Substitutions in a minibinder against Bacteriovoracales dihydrofolate reductase

The target is dihydrofolate reductase from Bacteriovoracales: MILSLIVGIGKNREIGKGNDLLWHISEDLKNFKKITSGKPIIMGRKTFDSIGRPLPKRRNIIISRDPSLNIEGCEVFTDPDAVLNELKQAGVEEAVVIGGSFIYEYYLPKVDRIYLTEVEFEGDADVFFPKFDRSEFSVSDEAYFEETENSPAWKFSVLNRL

The starting minibinder, and first working design, is: MKTYYELLAAVREELLRDYGPAFPSEEAFDAVFGAAVRKHEPELRRIARVEDEAEAHRLIFRVLGQDVIREIIQ

Folding the sequences together gives this model.
């Protein structure tokens, strides 16, 4: 099974401030849908609350320390390793970690692939993506997008663990 | 001080600029935007009464923006 992670980061690894998005890039959202559709998605409770409801055509897996948490249309786990074991036993080909910060920190050492959006954004943030050694990965795909009227410049990369 | 409908109009223009390209038409965007406004109307009307107009605008943008984003990624 390939364990993947999808994330958008600013110049200093910014991923959020409070409950607000740091940027608005419609093409990155379409890319998110394309990459995650048909695959299990793994997220924390705060990320699920931000989405508001389960995303269709995907297994919605939520990791929470609350053993009583039950969300219709989702699978809730307290043990993030149990998630990976179950998915491997079920013959899942790829699962995608979609956030937030605690979930990224836990899974980042274990991921085989990163779908990375790098945004030309530097600003006020209180949530950051963990530091990681990019030399541990090779780039298989890369695309650069110029600044637009309502969107900063950004780059999309597929990183594969060596 | 902006009225409720002036705040909605301003937020609509911003969301259309930011996310409109992900929709097949402005009409398709407006169907989603209008549904979001109807869904959240009690909360949006409470937010619109906040004395800080910039804060009211930001909160309405966030509430309606969540529904718009969800439509794109679902």
């Amino acid at each position: 099974m390939i364990l993947s992670l999808i994330v958008g980061i600013g110049k200093n690894r910014e991923i959020g401030k409070g409950n607000d998005l740091l940027w608005h890039i419609s093409e990155d959202l379409k890319n998110f849908k394309k990459i995650t559709s048909g695959k299990p998605i793994i997220m924390g409770r705060k990320t699920f609350d931000s989405i508001g409801r389960p995303l269709p055509k995907r297994r919605n897996i939520i990791i929470s320390r609350d053993p009583s948490l039950n969300i219709e249309g989702c699978e809730v786990f307290t043990d993030p390793d149990a998630v990976l074991n179950e998915l491997k036993q079920a013959g899942v080909e790829e699962a995608v970690v979609i956030g937030g910060s605690f979930i990224y920190e836990y899974y980042l050492p274990k991921v085989d692939r990163i779908y990375l959006t790098e945004v030309e954004f530097e600003g006020d943030a209180d949530v950051f993506f963990p530091k990681f050694d990019r030399s541990e990965f090779s780039v298989s795909d890369e695309a650069y997008f110029e600044e637009t009227e309502n969107s900063p410049a950004w780059k999309f990369s597929v990183l594969n663990r060596l | 001080m902006k009225t409720y409908y002036e705040l909605l109009a301003a937020v609509r223009e911003e969301l259309l600029r930011d996310y409109g390209p992900a929709f097949p038409s402005e009409e398709a965007f407006d169907a989603v935007f209008g549904a979001a406004v109807r869904k959240h109307e009690p909360e949006l009307r409470r937010i619109a009464r906040v004395e800080d107009e910039a804060e009211a605008h930001r909160l309405i943008f966030r509430v309606l923006g969540q529904d718009v984003i969800r439509e794109i990624i679902q």

All structures and binding outcomes here are a model's predictions, not measurements.

What happens when the binder takes R17H, R58K and Q74L?

Result: A large predicted loss. In the working design, binder R17 rests on target N150, binder R58 forms a salt bridge with target D20, and the terminal Q74 touches target P56 and hydrogen-bonds through backbone to target K33. The variant cannot be placed reliably on the target, so the damage cannot be traced to one substitution.

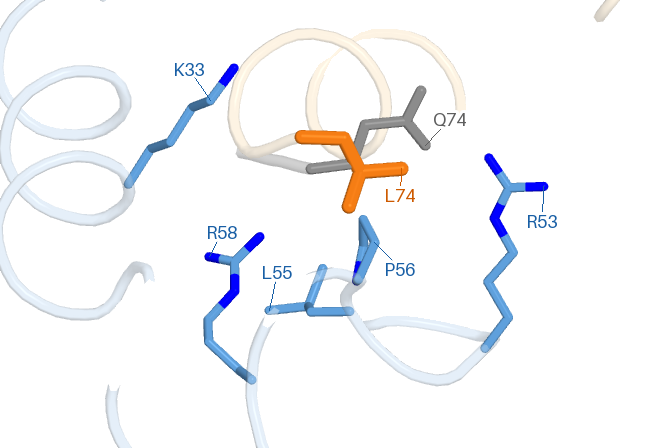
Q74L laid onto the earlier design's pose near target K33 and P56, with the old side chain gray, the new one orange and target residues blue. Only one of the repeated predictions is pictured each time, with dashes for its possible hydrogen bonds; a bond that most other predictions lack is treated as absent in the text.

How does the binder fare with R58N, R62Y and Q74W?

Result: This variant scores far below the working design, and its binding position is uncertain. Binder R58 and R62, on helix 3, both pair with target D20. Neutral replacements cannot keep those salt bridges, a plausible cost, although the bulky tryptophan at the binder's tail may contribute.

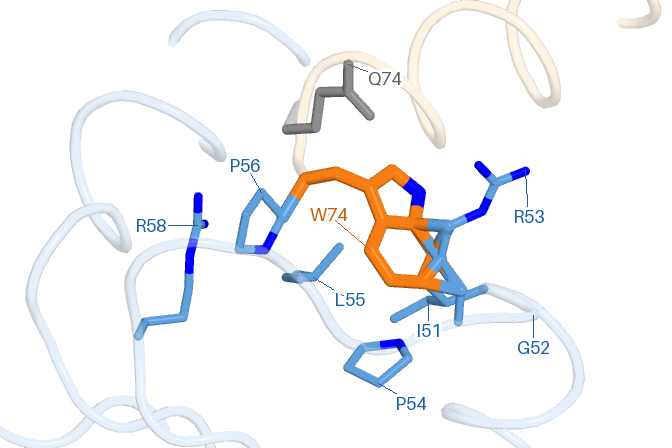
Q74W with target R53, L55 and P56.

What does R62F do alone?

Result: It is predicted to impair binding. Binder R62 lies against target N19 and offers a positive charge to target D20, which phenylalanine cannot do. That suggests the charge is useful, but there is no dependable structure of the variant to confirm it.

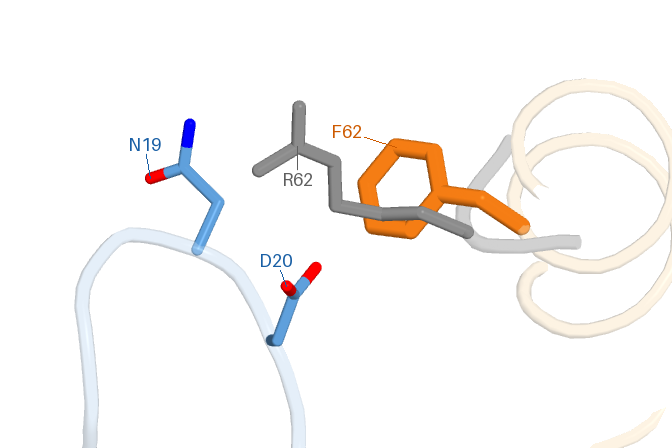
R62F beside target N19 and D20.

What follows from R17K, D18Y and A22G in the binder's helix 1?

Result: A large predicted gain, and this variant becomes the working design. Binder K17 keeps the contact with target N150. Y18 lies against target H24, as the aspartate did, and also reaches N150, while G22 only grazes target S26 and K30. Elsewhere, binder I72 now meets target K30, and Q74 gains a backbone hydrogen bond with target R58. An aromatic ring may cover the histidine better than a short acid, but this variant alone cannot apportion the credit.

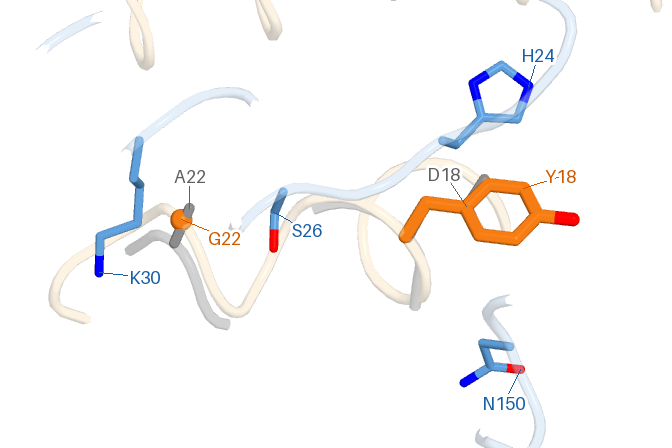
D18Y and A22G with target H24, S26, K30 and N150.

Does returning to arginine with K17R matter?

Result: Predicted binding is about the same, and the working design keeps K17. Both long, basic side chains lean on target N150. Arginine adds a hydrogen bond to it, with no evident benefit.

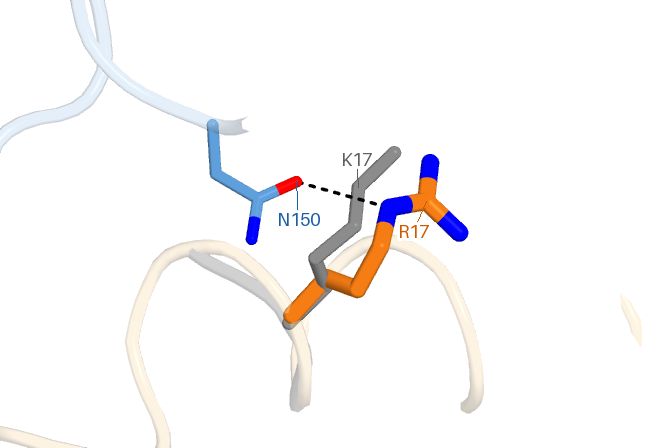
K17R next to target N150.

What about I69M, I72L and Q74V, near the binder's C-terminus?

Result: The variant is predicted to bind worse. Binder M69 keeps target L29 and adds L21. L72 also keeps L29 but trades target K30 for S26. V74 stays on target P56, losing the hydrogen bond to target R53 and shifting its backbone bond from target R58 to K33. All three replacements are hydrophobic, so altered shape or the missing polar contact may be responsible.

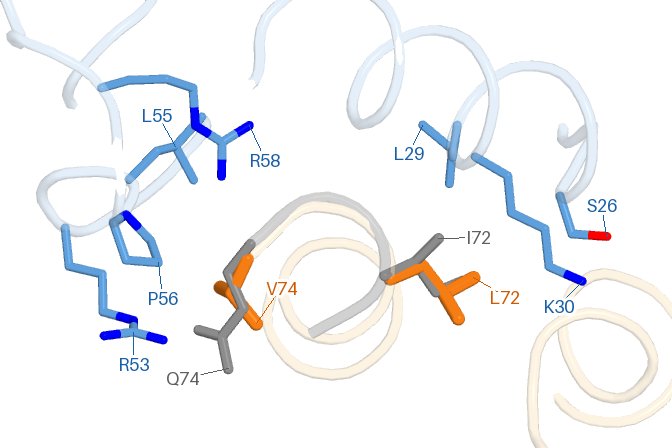
Q74V and I72L with target S26, L29, K30, R53 and P56.

What is the effect of G22A?

Result: It is predicted to improve binding and is carried forward. Where glycine hardly reaches target S26 and K30, alanine's methyl group settles against K30. Alanine also generally stabilizes a helix better than glycine. The working design now differs from the start only by R17K and D18Y, and since lysine and arginine perform alike at 17, D18Y is the likely source of the earlier gain.

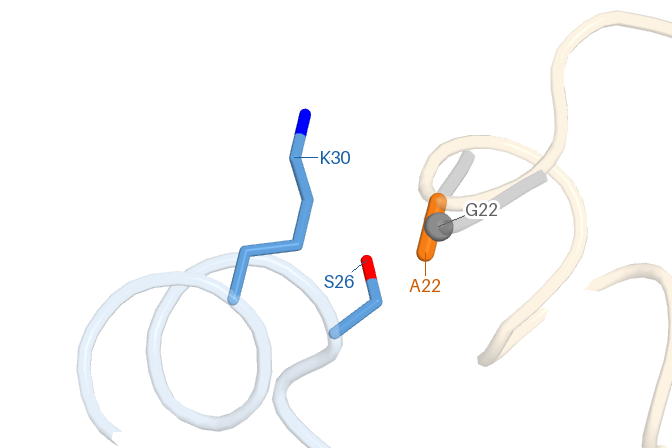
G22A beside target S26 and K30.

How do Y19Q, A22S and R58L affect the binder?

Result: They are predicted to diminish binding sharply. Binder Y19 hydrogen-bonds to target H24 and spreads across H24, S26 and L29, a surface glutamine is unlikely to cover. Serine makes the contact with target K30 more polar, and leucine cannot pair with target D20. Any of these could matter, as the model finds no convincing placement.

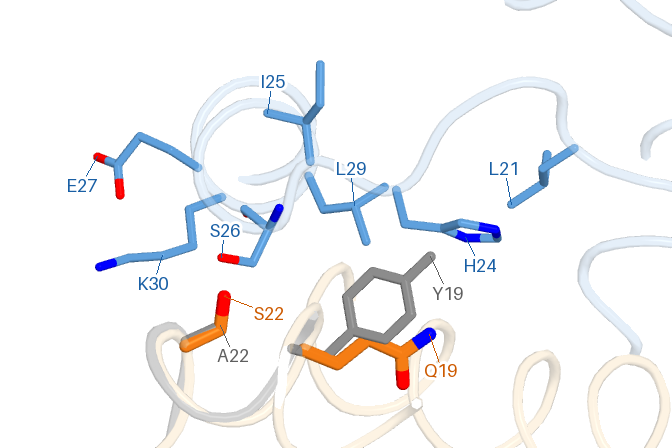
Y19Q and A22S laid onto the earlier design's pose near target H24, S26, L29 and K30.

What if the binder ends in tyrosine, through Q74Y?

Result: A predicted loss. Binder Y74 lies against target R53 and P56 and makes a backbone hydrogen bond with target R58, but glutamine's hydrogen bond to R53 disappears. Binder Q66 also loses its bond to the backbone of target D49. The added packing apparently does not repay those polar contacts.

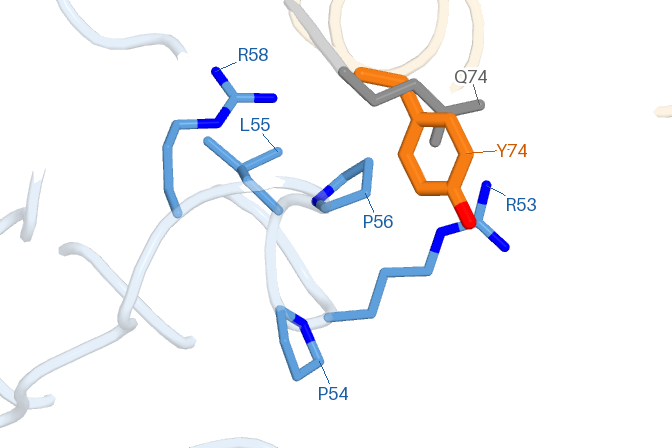
Q74Y with target R53, P56 and R58.

Where do K17Q, Y19H and I69G leave the binder?

Result: The variant scores far below the working design, with no trustworthy bound arrangement. Binder Y19 and I69 both cover target L29, from different helices. Shrinking one and removing the other's side chain could expose that leucine, and glycine may weaken helix 3. The effect of K17Q, beside target N150, cannot be separated out.

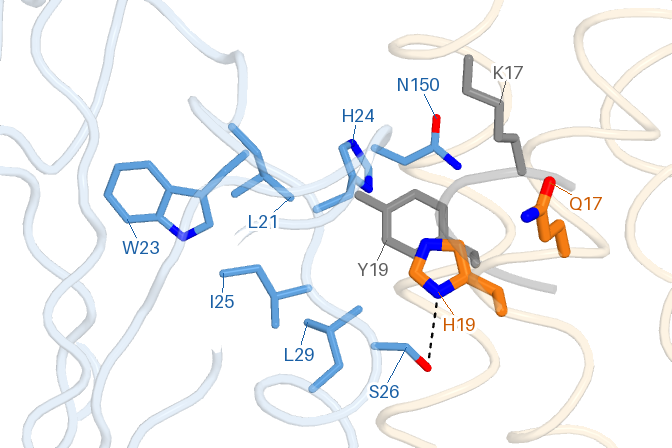
Y19H and K17Q with target H24, S26, L29 and N150.

What comes of combining K17Q, R70L and I73E?

Result: Binding is predicted to be much worse. Binder Q17 still touches and hydrogen-bonds to target N150. L70 stays against target R53 but loses arginine's bond to the backbone of target I51. E73 gives up target L55 and puts a carboxylate beside target L29 and F32. A charge in that hydrophobic patch is a likely cost, though it is not tested alone.

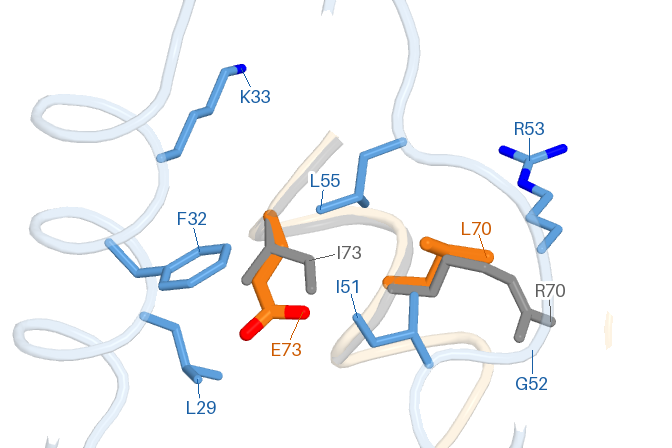
I73E and R70L with target L29, F32, I51, R53 and L55.

How does a binder with R58Q, F61I and Q74M compare?

Result: It scores below the working design. Neither Q58 nor I61 holds a lasting contact, so the salt bridge to target D20 and the ring's packing on target H24 both go. M74 touches target R53 and P56 without hydrogen-bonding to R53, and binder Q66 loses its bond to target D49. New contacts, including binder I69 on target L21, apparently fail to compensate.

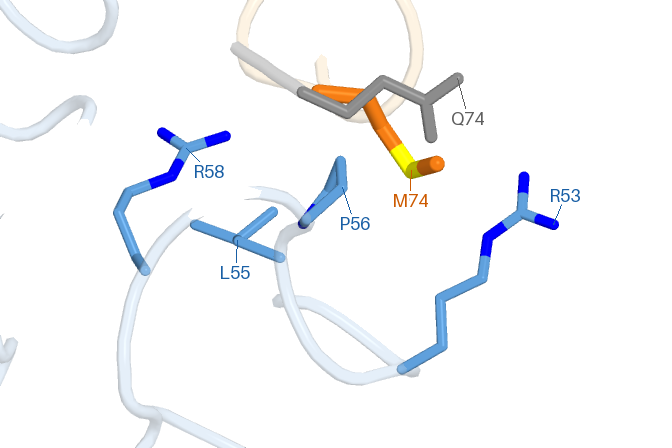
Q74M with target R53, P56 and R58.

What happens with F61N, Q66D and I72Q along helix 3?

Result: They are predicted to impair binding severely, leaving the binder's position unresolved. Polar side chains replace binder F61 on target H24 and binder I72 on target L29 and K30. Binder Q66 bonds to the backbone of target D49 and S50, where a shorter aspartate might fall short or be repelled by D49. These remain possibilities only.

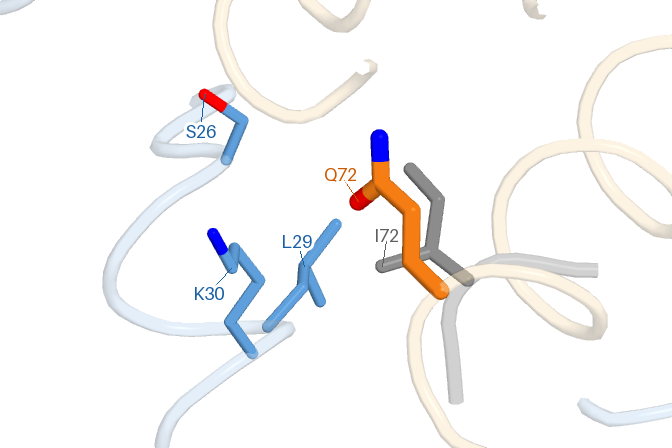
I72Q beside target S26, L29 and K30.

What do the charged substitutions Y19R, R58E and I69K do to the binder?

Result: They bring a large predicted loss. No reliable complex emerges, but the working design suggests reasons. Binder E58 would face the like-charged target D20, while R19 and K69 would put charges where a ring and a hydrophobic chain cover target L29.

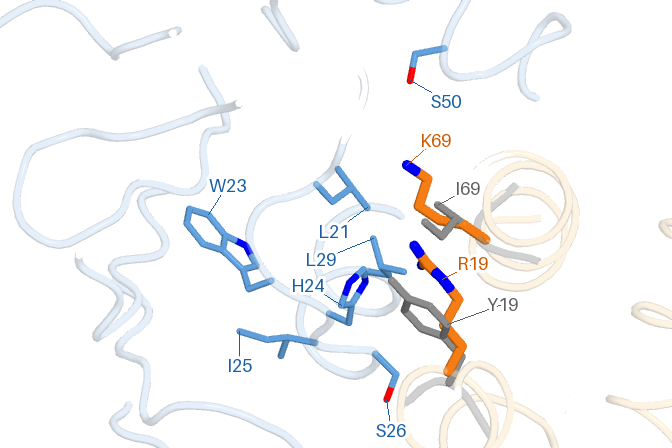
Y19R and I69K laid onto the earlier design's pose near target L21, H24 and L29.

Does I72L make a difference by itself?

Result: It is predicted to diminish binding. Binder I72 touches target L29 and K30, whereas leucine keeps only L29. The two side chains are equal in size and similarly hydrophobic, so the position of the branch seems to matter.

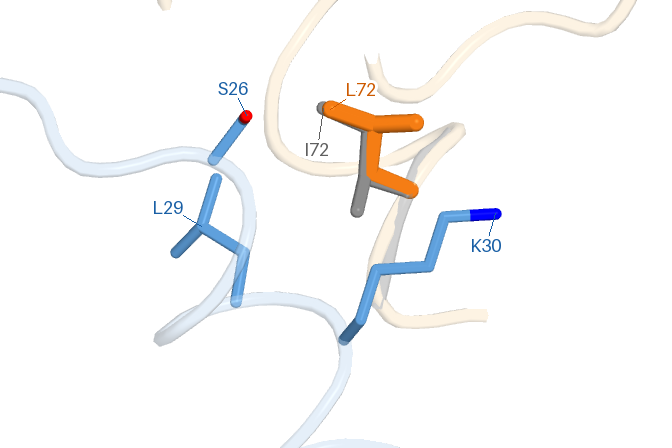
I72L with target S26, L29 and K30.

And A22L, on helix 1?

Result: This variant is predicted to bind far worse. Binder L22 rests on target S26 instead of K30, and binder I72 loses K30 too. Leucine may fit poorly where a methyl group sits well, disturbing how both helices meet that lysine.

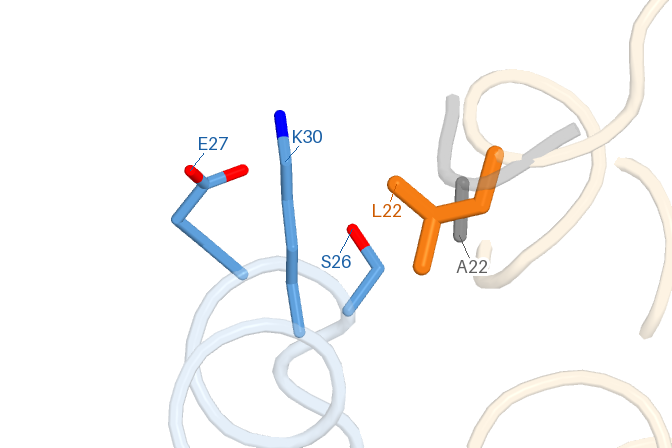
A22L with target S26, E27 and K30.

How does the binder respond to A22Q, R58N and Q66W?

Result: A predicted loss. Binder Q22 touches target S26 and K30, and both it and Y18 gain hydrogen bonds to S26. However, binder I72 loses K30, N58 leaves target D20, and W66 lies on target S50 without glutamine's bonds to the D49 and S50 backbone. Together, the lost contacts seem to outweigh the new ones.

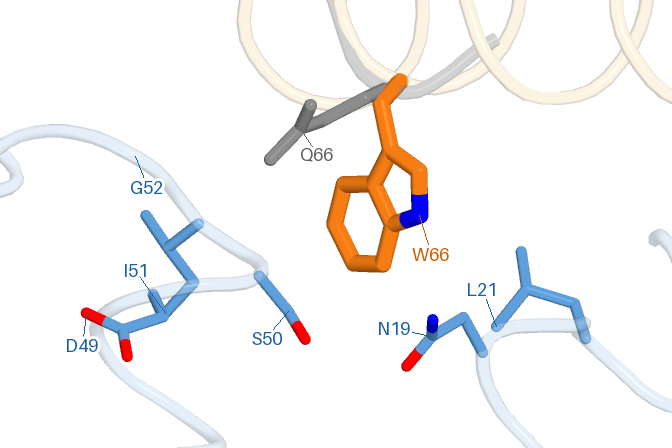
Q66W with target D49, S50 and I51.

What does R70Y change?

Result: It is predicted to boost binding and joins the working design. Binder R70 bonds to the backbone of target I51 but holds its positive charge close to target R53. Tyrosine lies against target I51, R53 and L55 and hydrogen-bonds to the backbone of target P54. Binder D67 gains a salt bridge with R53, and binder Q66 reaches I51. Broader packing and better charge pairing probably explain the gain, even though binder Q74 loses its bond to R53 and binder K39 now sits near that like charge.

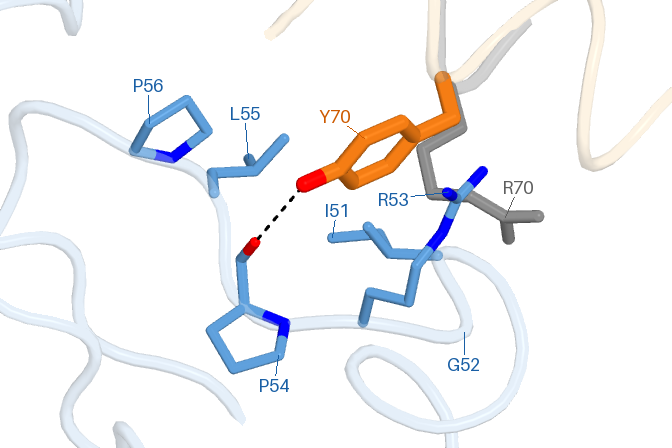
R70Y with target I51, R53, P54 and L55.

What about K39D, Q66Y and I73Y together?

Result: The variant scores far below the working design. D39, on the binder's helix 2, removes the like charge near target R53 but finds no stable partner. Y66 exchanges glutamine's contacts with target D49, S50 and I51 for a bond to the backbone of target N19, a plausible cost. Y73 keeps isoleucine's partners, so the contacts do not reveal whether its bulk hurts.

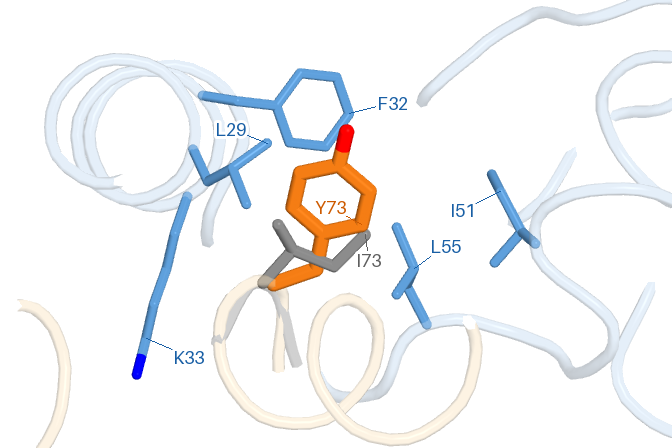
I73Y with target L29, F32 and L55.

The best design overall carries R17K, D18Y and R70Y and is predicted to bind far better than the start, with a confidently modelled interface: MKTYYELLAAVREELLKYYGPAFPSEEAFDAVFGAAVRKHEPELRRIARVEDEAEAHRLIFRVLGQDVIYEIIQ

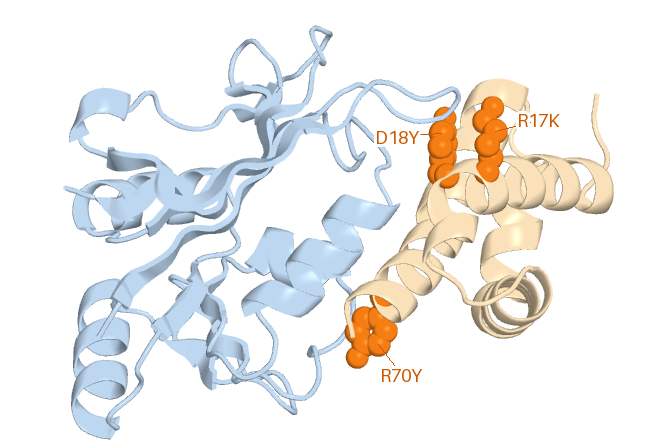
The final complex, with the target pale blue, the binder pale orange and side chains that differ from the start as orange spheres.

What does this target want from a binder?

The predictions favor aromatic rings around target H24, supplied by binder Y18, Y19 and F61, and hydrophobic cover for target L29, F32 and L55, supplied by isoleucines at binder 69, 72 and 73. Beside target K30, fit appears exacting: alanine at 22 scores above glycine and leucine, and isoleucine at 72 above leucine. Near target R53, they favor tyrosine over arginine at 70, with binder D67 providing the opposite charge.

Around these contacts, the favored design keeps arginines at binder 58 and 62 near target D20 and N19, glutamine at 66 for the backbone of target D49 and S50, and glutamine at 74 beside target P56. Either lysine or arginine serves at binder 17.

The predictions argue against phenylalanine at binder 62 and tyrosine at 74. They also discourage charged or polar replacements for the isoleucines, replacing binder Y19, F61 or Q66, and removing the positive charge at binder 58, though these cautions rest on variants with several substitutions at once.